Interviewer: We start from a 72-residue minibinder designed against bacterial tRNA(Ile)-lysidine synthase, an enzyme that modifies a transfer RNA so that it reads the correct codon. The target chain, possibly a single domain of the enzyme, is this:
Target: MQFGRFRVAARLARCQGPASVAEPALARDRLPATLTVRSWRPGDRIRPLGLGGTKTLQDVFTDAKVPRALRAELPVVEAAGEIAWVAGVCVSERFAARPREPAVVLSARLARGDGDSAEG
Interviewer: And this is the first parent sequence:
Starting binder: MKLHIFLFEYNGREYALIFEPPEKKGEKPLKKSARVTLSPSDEDELRKLSPEEIEEIIRTGLEKFNEEYLNQ

The two are predicted to dock like this:
């Protein structure tokens, strides 16, 4: 499913291992039935996995050195009024699945415009 | 722009439906803007589903979402 220049996908799986910011596994038992994919807003906060506290998304982007032009385009996943995932950047401790938990595995990849290998 | 990811059950299996919500309040989501995802243990089972079954799963998911939306 297109979200700007990204293709967002979800699959249902048991969590296989450590959390990934590229394809996070979010614990099914802690998620509401509906998740929202949107752009970030000023004032958005997340509780990053492994940090022990909260950060604004502005600080998350700065600390991860996310290019300014990309920030507004990144898919941000919200669950139950809280940010669960910033695509490729950060996963929420509240929702990150542990191994063997049933999970929703998310991905957001840049849509293939001309990313095909040019064999000619 | 927003997408919804709606998690629901159909015939004992869990699915994820990804769709763009309608622009106007009260409109139902269009079927063509929705996708169904099965659990990883069911990837081979997805190949066994007929187009009619996939369409029924999508329709059921959209109906369940619309019911939840109207109850808010």
């Amino acid at each position: 499913m297109q979200f700007g220049r990204f293709r967002v996908a979800a699959r249902l799986a048991r969590c296989q291992g450590p959390a990934s910011v590229a394809e996070p596994a979010l614990a099914r038992d802690r998620l509401p039935a509906t998740l929202t994919v949107r752009s970030w807003r000023p004032g958005d906060r997340i509780r990053p996995l492994g940090l022990g506290g909260t950060k604004t998304l502005q600080d998350v982007f700065t600390d991860a050195k996310v290019p300014r032009a990309l920030r507004a385009e990144l898919p941000v996943v919200e669950a139950a009024g809280e940010i669960a995932w910033v695509a490729g950047v950060c996963v929420s401790e509240r929702f990150a699945a542990r191994p063997r938990e049933p999970a929703v595995v998310l991905s957001a990849r840049l849509a293939r415009g001309d990313g095909d290998s040019a064999e000619g | 722009m927003k997408l919804h990811i709606f998690l629901f059950e159909y015939n004992g299996r869990e699915y994820a439906l990804i769709f763009e919500p309608p622009e106007k309040k009260g409109e139902k989501p269009l079927k063509k803007s929705a996708r169904v995802t099965l659990s990883p243990s069911d990837e081979d089972e997805l190949r066994k589903l007929s187009p009619e079954e996939i369409e029924e799963i999508i329709r059921t998911g959209l109906e369940k979402f619309n019911e939840e939306y109207l109850n808010q």
Interviewer: How does it sit?

Designer: Its first strand lies along a target strand. The backbones of binder Leu3, Ile5 and Leu7 hydrogen-bond with those of target Val37, Leu35 and Ala33, and their side chains add greasy contact. On the second strand, Glu14 forms a salt bridge with target Arg28, and Ile18 rests on target Met1, Ala9 and Ala10. On the fifth, Thr37 hydrogen-bonds to the backbone of target Ala10. All of this comes from modelled structures, so every binding effect we discuss is a prediction and not a measurement.

Interviewer: Take I5T + F19L. Is binding to the target preserved, improved, or reduced?

Designer: Reduced, by a large predicted margin, so the parent sequence stays. Ile5 loses its packing on target Leu35 and Val37, and as Thr5 its backbone pairs with target Ala33 instead. The whole pose shifts, and Leu3 gives up its backbone bond to Val37. Residue 19 grazes target Met1 before and after. Threonine is smaller and more polar than isoleucine, which probably suits this greasy stretch less well.

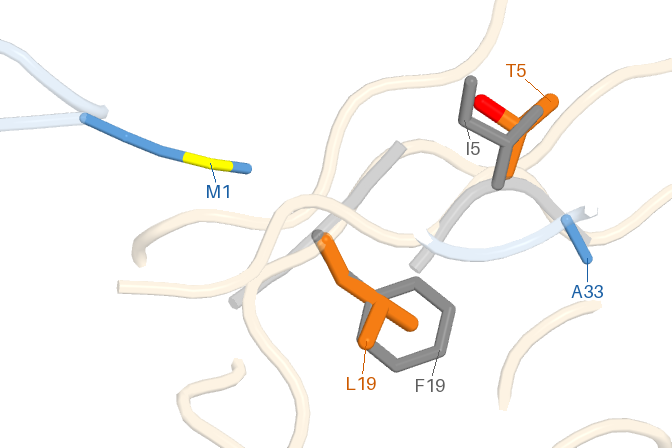
I5T + F19L, with the old binder laid onto the new pose: old side chains gray, new ones orange, and target Met1 and Ala33 blue. Dashes in these pictures mark polar contacts in a single prediction; the discussion ignores those that don't recur across predictions.

Interviewer: If it isn't too much trouble, could you let me know whether I5L + A16I + F19E + F65M is likely to hurt the interaction?

Designer: Yes, it likely hurts it, and the parent sequence is kept. Ile16 actually gains contact, settling on target Ala10, Arg11 and Leu12 where Ala16 only grazes two of them. Leu5 keeps the backbone bond to Leu35 but loses the side-chain packing there and on Val37. Leu7 also comes away from target Ala33, and Ile18 from Ala9. The new contact at 16 apparently doesn't make up for those losses, though the four substitutions can't be separated.

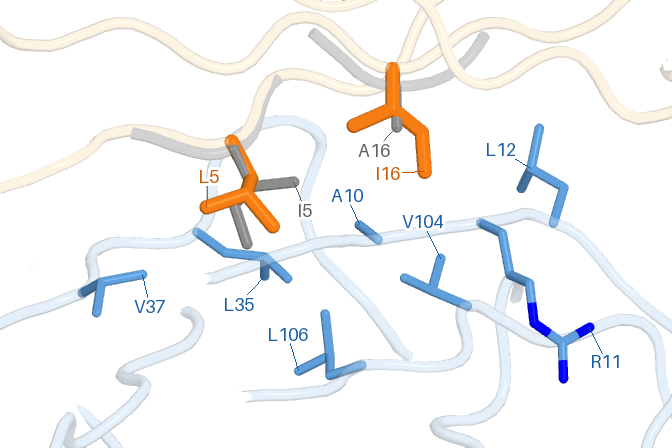
I5L and A16I beside target Ala10, Arg11, Leu12, Leu35, Val37, Val104 and Leu106.

Interviewer: For the L3V + Y15H mutant, what is the direction of any change in binding?

Designer: Downward: binding is predicted to deteriorate, and neither substitution is carried forward. Val3 keeps the backbone bond to target Val37 and still packs on Met1 and Val37, but it no longer reaches target Phe3. Valine's shorter side chain may explain that. His15 on the second strand touches target Leu12 as lightly as Tyr15 does.

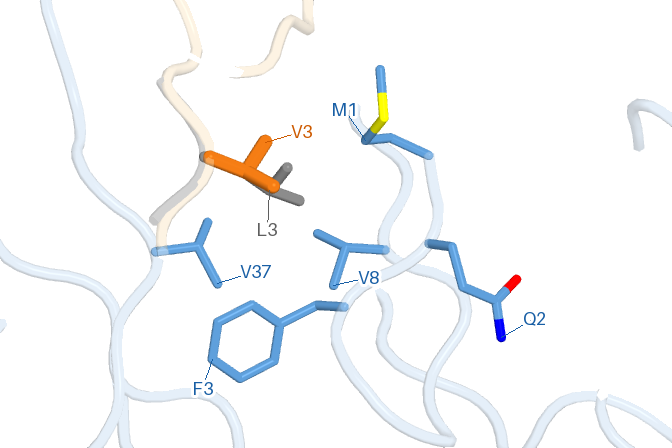
L3V beside target Met1, Gln2, Phe3, Val8 and Val37.

Interviewer: Next is K2E + I5R + Y15E + R35Q. Is binding preserved, improved, or reduced?

Designer: Reduced, and heavily, according to the model; the parent sequence stands. The prediction doesn't settle on a placement, so there are no new contacts to compare. In the parent, Lys2 packs on target Thr36 and Ile5 on Leu35 and Val37, while Tyr15 and Arg35 sit at the margin. A charged arginine replacing Ile5 among greasy residues is a plausible problem, but nothing here isolates it.

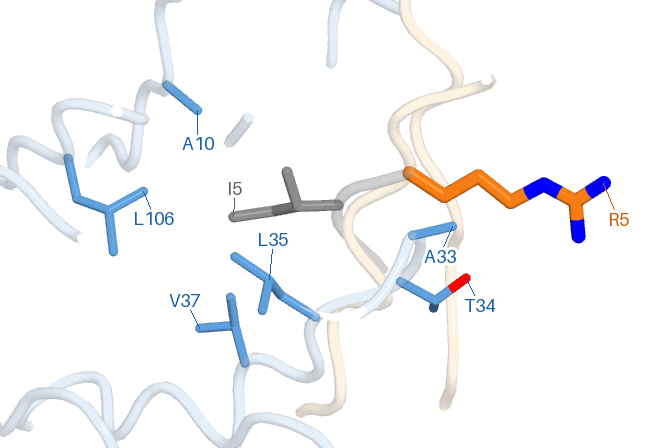
I5R with target Ala10, Ala33, Thr34, Leu35, Val37 and Leu106.

Interviewer: Could you tell me whether K2L + I18N + S33W + E68M is likely to hurt the interaction?

Designer: Yes, it likely hurts it a great deal, so the parent sequence doesn't change. Again the model finds no dependable pose. The best-buried of the four is Ile18, which covers target Met1, Ala9 and Ala10; Ser33 and Glu68 make only slight contact. Asparagine is polar, so it is probably a poor replacement for isoleucine against those nonpolar neighbours, though the other three substitutions may contribute.

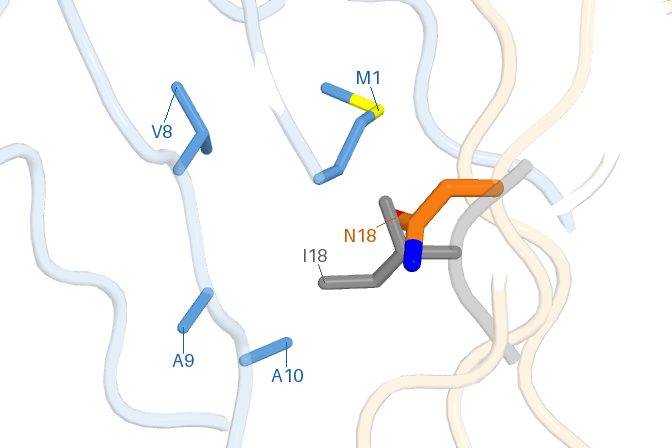
I18N with target Met1, Val8, Ala9 and Ala10.

Interviewer: For the M1N + L3Y mutant, indicate the direction of any change.

Designer: Downward, with a large predicted loss, and both substitutions are dropped. In the parent, Met1 packs on target Phe3, and Leu3 packs on target Met1, Phe3 and Val37 while its backbone bonds to Val37. The mutant gives no trustworthy arrangement to compare with that. Tyrosine is much bulkier than leucine and may not fit in the same space, but M1N could share the blame.

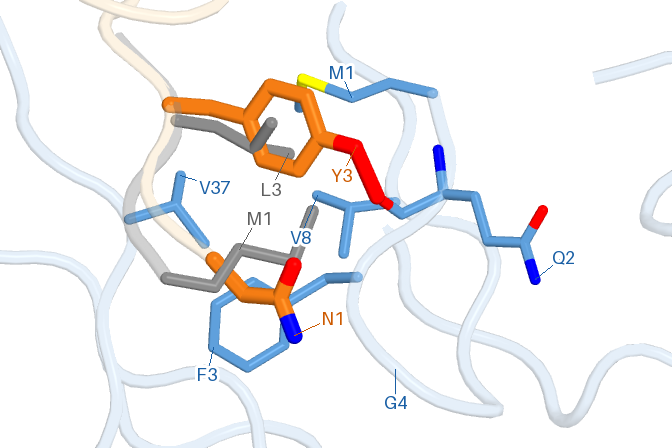
M1N and L3Y near target Met1, Gln2, Phe3, Gly4, Val8 and Val37.

Interviewer: Now K2E + E14D. Is binding preserved, improved, or reduced?

Designer: Preserved, as far as the prediction can tell, and the parent sequence remains without either substitution. Glu2 packs on target Thr36 just as Lys2 does, despite the reversed charge. Asp14 keeps both the packing and the salt bridge with target Arg28, as expected of another acid. The one loss is Leu7's packing on that same arginine.

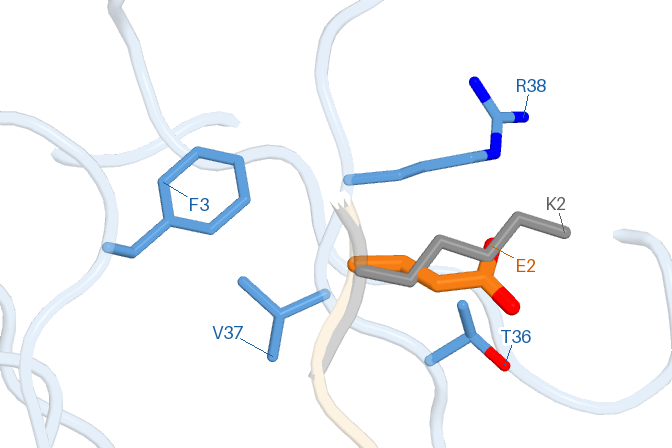
K2E with target Phe3, Thr36, Val37 and Arg38.

Interviewer: Is K2A + L7Y + E14I + F19S likely to hurt the interaction?

Designer: Yes, the model expects serious harm, and the parent sequence is retained. No reliable pose emerges. What is at stake is clear from the parent: Leu7 packs on target Arg28, Ala33 and Val104 and bonds to Ala33 through its backbone, while Glu14 holds Arg28 by a salt bridge. Isoleucine has no charge to offer that arginine, which may be part of the trouble, but the four substitutions can't be told apart.

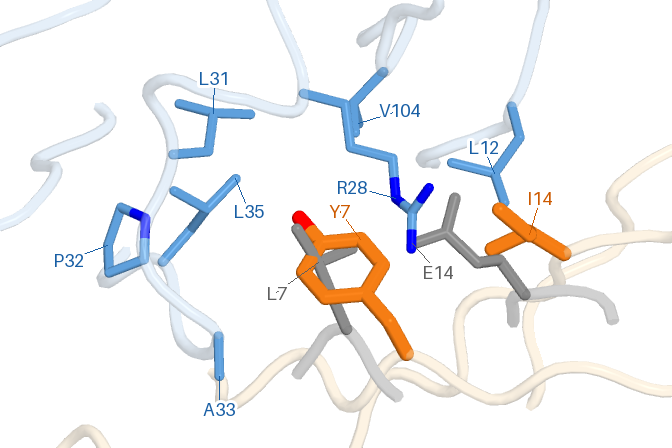
L7Y and E14I with target Leu12, Arg28, Leu31, Pro32, Ala33, Leu35 and Val104.

Interviewer: And for M1Q + H4F + T37E + S39A, which way does binding go?

Designer: Upward: binding is predicted to improve, and all four substitutions enter the parent sequence. Gln1 still packs on target Phe3, and Phe4 covers target Thr34 and Thr36 as His4 did. The clearest change is on the fifth strand. Thr37 hydrogen-bonds to the backbone of Ala10; Glu37 instead bonds to the backbone of target Met1 and forms a salt bridge with target Arg7. Ala39 moves from Leu12 to Ala10. The new pairing of opposite charges likely helps, though the gain belongs to the set.

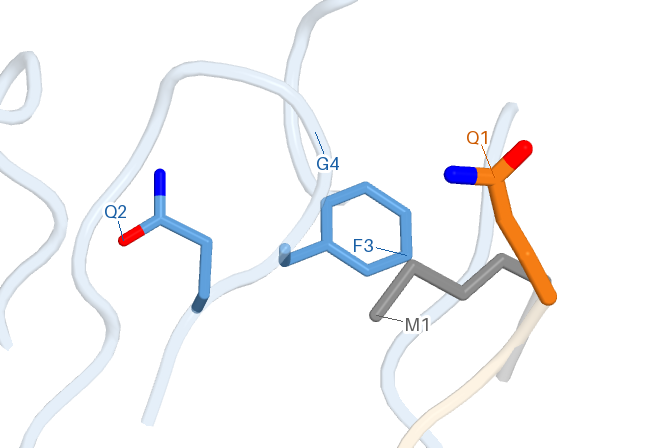
M1Q with target Gln2, Phe3 and Gly4.

Interviewer: On that new parent, is binding preserved, improved, or reduced following L3A + F4M + F19Y + E37D?

Designer: Reduced, with a large predicted drop, so the parent sequence holds. Ala3 keeps its backbone bond to target Val37 but loses Phe3 and Val8. Met4 still packs on Thr36 but not on Thr34. Asp37 keeps its bond to the backbone of Met1 yet loses the salt bridge with Arg7, perhaps because its side chain is shorter. Tyr19 grazes Met1 as Phe19 does. Several contacts thin at once, so no single cause stands out.

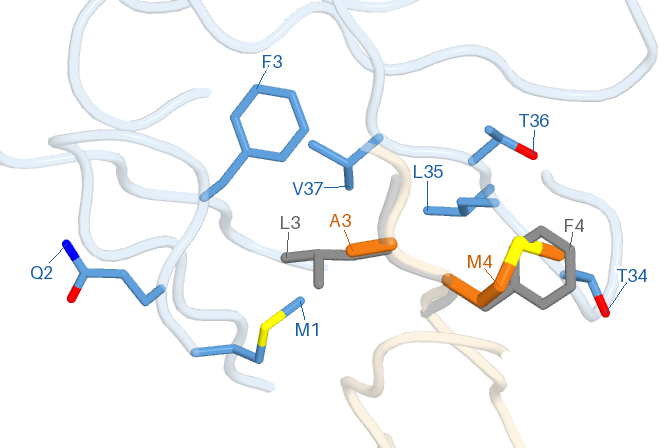
L3A and F4M with target Met1, Gln2, Phe3, Thr34, Leu35, Thr36 and Val37.

Interviewer: Would K2E + P29V + P40G be likely to hurt the interaction?

Designer: No, it should actually help, by the model's reckoning, and all three substitutions join the parent sequence. The contacts don't show why. Glu2 packs on target Thr36 as Lys2 does, residue 29 touches nothing on the target in either form, and Gly40 keeps the backbone bond to target Leu12 that Pro40 makes.

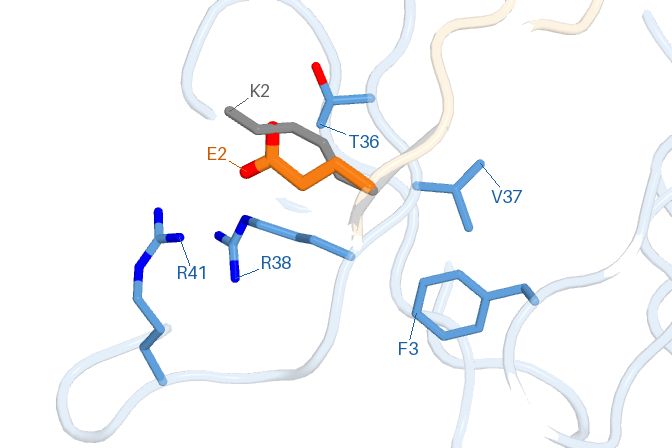
K2E with target Phe3, Thr36, Val37, Arg38 and Arg41.

Interviewer: For Y15F + E68R, indicate the direction of any change.

Designer: No directional change is predicted, and the parent sequence goes on without them. Phe15 brushes target Leu12 just as Tyr15 does, so the lost hydroxyl seems to matter little. On the second helix, Arg68 packs on target Ala33 where Glu68 barely reaches it, but that extra contact brings no visible benefit.

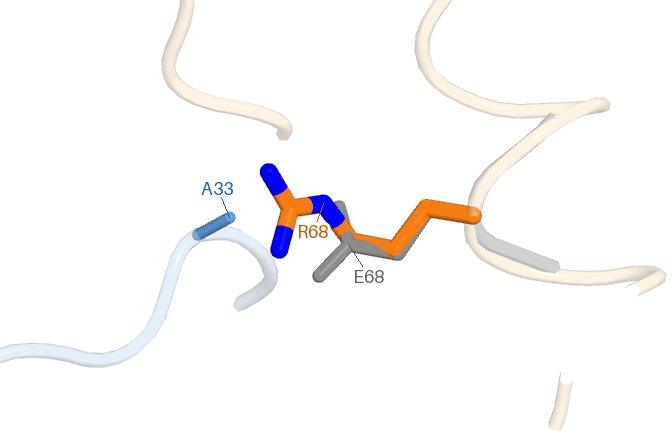
E68R with target Ala33.

Interviewer: Next, A16D + F19W. Is binding preserved, improved, or reduced?

Designer: Reduced, and by a wide predicted margin; the parent sequence stays put. Both residues sit on the second strand with only light contact, Ala16 with target Leu12 and Phe19 with target Met1. The mutant has no well-defined pose, so the contacts can't say which substitution does the damage. A charged aspartate near Leu12 is one reasonable suspect.

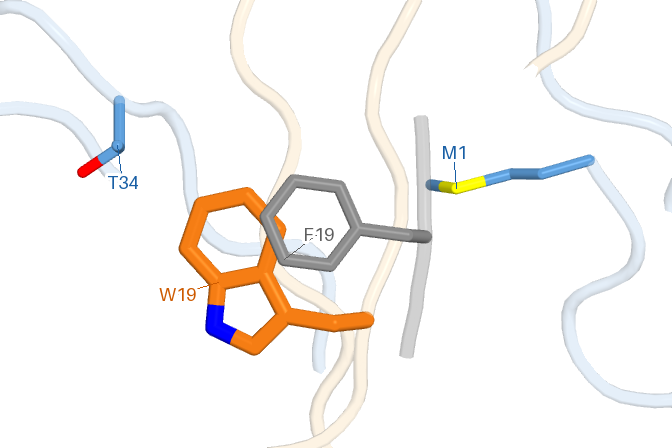
F19W with target Met1 and Thr34.

Interviewer: Is K31Y + R35Q likely to hurt the interaction?

Designer: No, the model expects it to help, and both substitutions are carried forward. Once more the contacts offer no explanation. Residue 31 lies in a loop away from the target in either form, and Gln35 only skims target Met1, where Arg35 packs more fully.

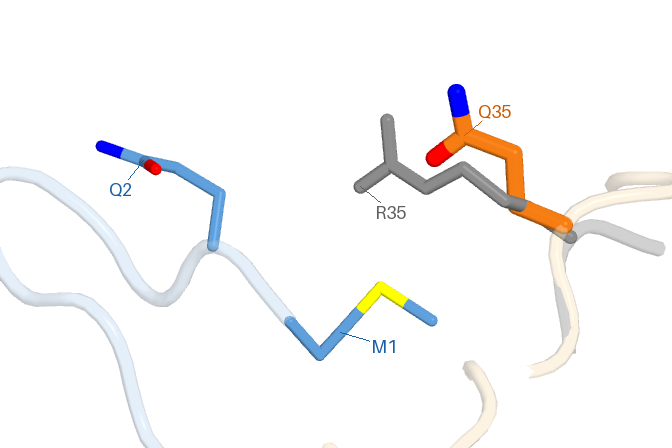
R35Q with target Met1 and Gln2.

Interviewer: For the I5M + E37W + G40Y mutant, what is the direction of any change?

Designer: Downward, with a large predicted deterioration, so the parent sequence is unchanged. Met5 keeps the backbone bond to target Leu35 and even adds packing on Ala10 and Leu106. Elsewhere there are losses: Trp37 still packs on target Met1 but has neither the hydrogen bond to its backbone nor the salt bridge with Arg7, and Tyr40 loses the backbone bond to Leu12. An uncharged tryptophan can't replace glutamate's pairing with arginine, which probably contributes.

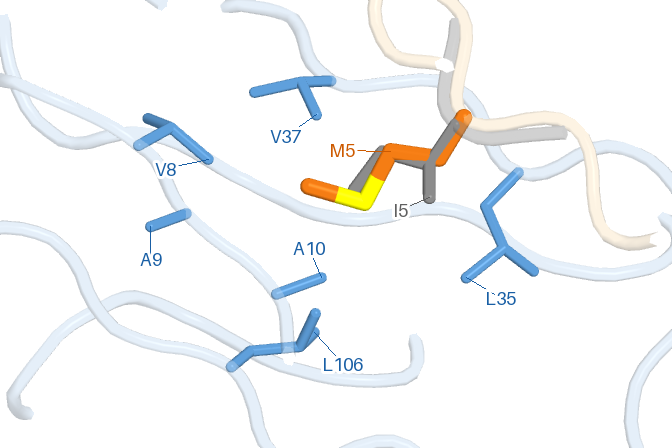
I5M with target Val8, Ala9, Ala10, Leu35, Val37 and Leu106.

Interviewer: With Q1M + E2R + F6K, is binding preserved, improved, or reduced?

Designer: Preserved, on the prediction, and the parent sequence keeps its own residues. Met1 packs on target Phe3 but lacks Gln1's hydrogen bonds to the backbone of target Gln2 and Gly4. Glu2, which now forms a salt bridge with target Arg41, becomes an arginine that packs on Thr36 instead. Lys6 touches Ala33 more lightly than Phe6. New packing by binder Ala16, Ile18 and Phe65 may offset these losses.

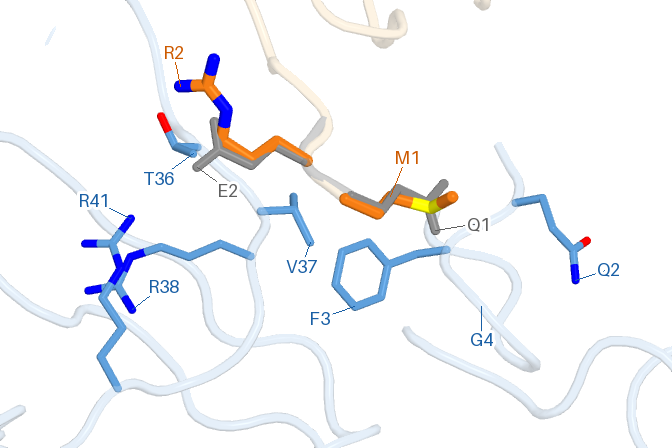
Q1M and E2R with target Gln2, Phe3, Gly4, Thr36, Val37, Arg38 and Arg41.

Interviewer: And is K28P + E37M likely to hurt the interaction?

Designer: Yes, it likely hurts it, and neither substitution is kept. Residue 28 has no target contact in either form. Met37 still packs on target Met1 but loses the hydrogen bond to its backbone and the salt bridge with Arg7, as expected when an acid becomes a nonpolar side chain. Gly40's backbone bond to Leu12 disappears too.

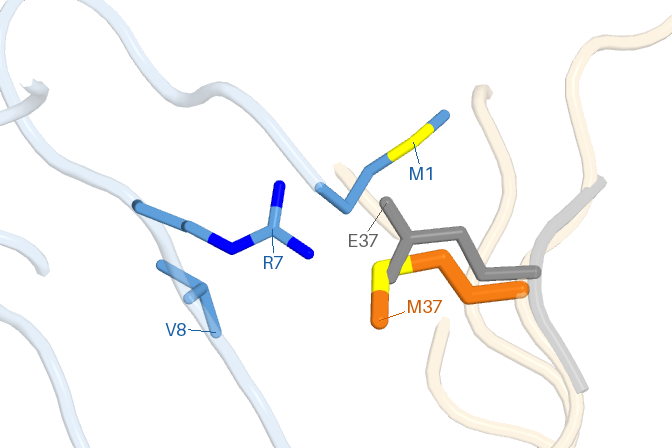
E37M with target Met1, Arg7 and Val8.

Interviewer: Which design stands at the end?

Designer: The parent sequence that took in K31Y + R35Q. It is predicted to bind far better than the starting design, with a confidently modelled interface.
Final binder: QELFIFLFEYNGREYALIFEPPEKKGEKVLYKSAQVELAGSDEDELRKLSPEEIEEIIRTGLEKFNEEYLNQ

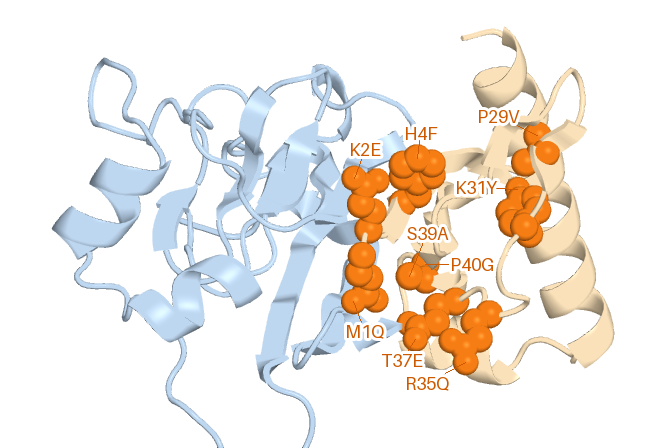
The whole final complex, target pale blue and binder pale orange, with side chains that differ from the start shown as orange spheres.

Interviewer: So what does this target want from a binder?

Designer: The predictions favor a greasy first strand that pairs with the target's own strand. Leu3, Ile5 and Leu7 carry it. Every replacement tried at these positions sits in a weaker mutant, whether smaller, bulkier, polar or charged, although always alongside other substitutions. Phe4 adds an aromatic face over Thr34 and Thr36, while position 6 seems more forgiving, since lysine appears there in a mutant with no net change.

Around that strand, the target's arginines favor acids. Position 14 works with glutamate or aspartate against Arg28. Position 37 looks best as glutamate: aspartate, tryptophan and methionine all lose the salt bridge with Arg7, and all three mutants are predicted to be weaker. Glu2 can reach Arg41, but its charge looks less critical, because lysine and arginine also appear there without a clear penalty.

Ile18 should stay nonpolar against Met1 and Ala9. Gly40 is worth keeping for its backbone bond to Leu12, with tyrosine a doubtful choice. Positions 16 and 19 touch the target only lightly, yet every mutant that changes them is predicted to be weaker, so they are best left alone. The main things to avoid are polar or charged side chains in the greasy core and the loss of the acid at 37. Since nearly every mutant combines substitutions, these are leanings and not proofs.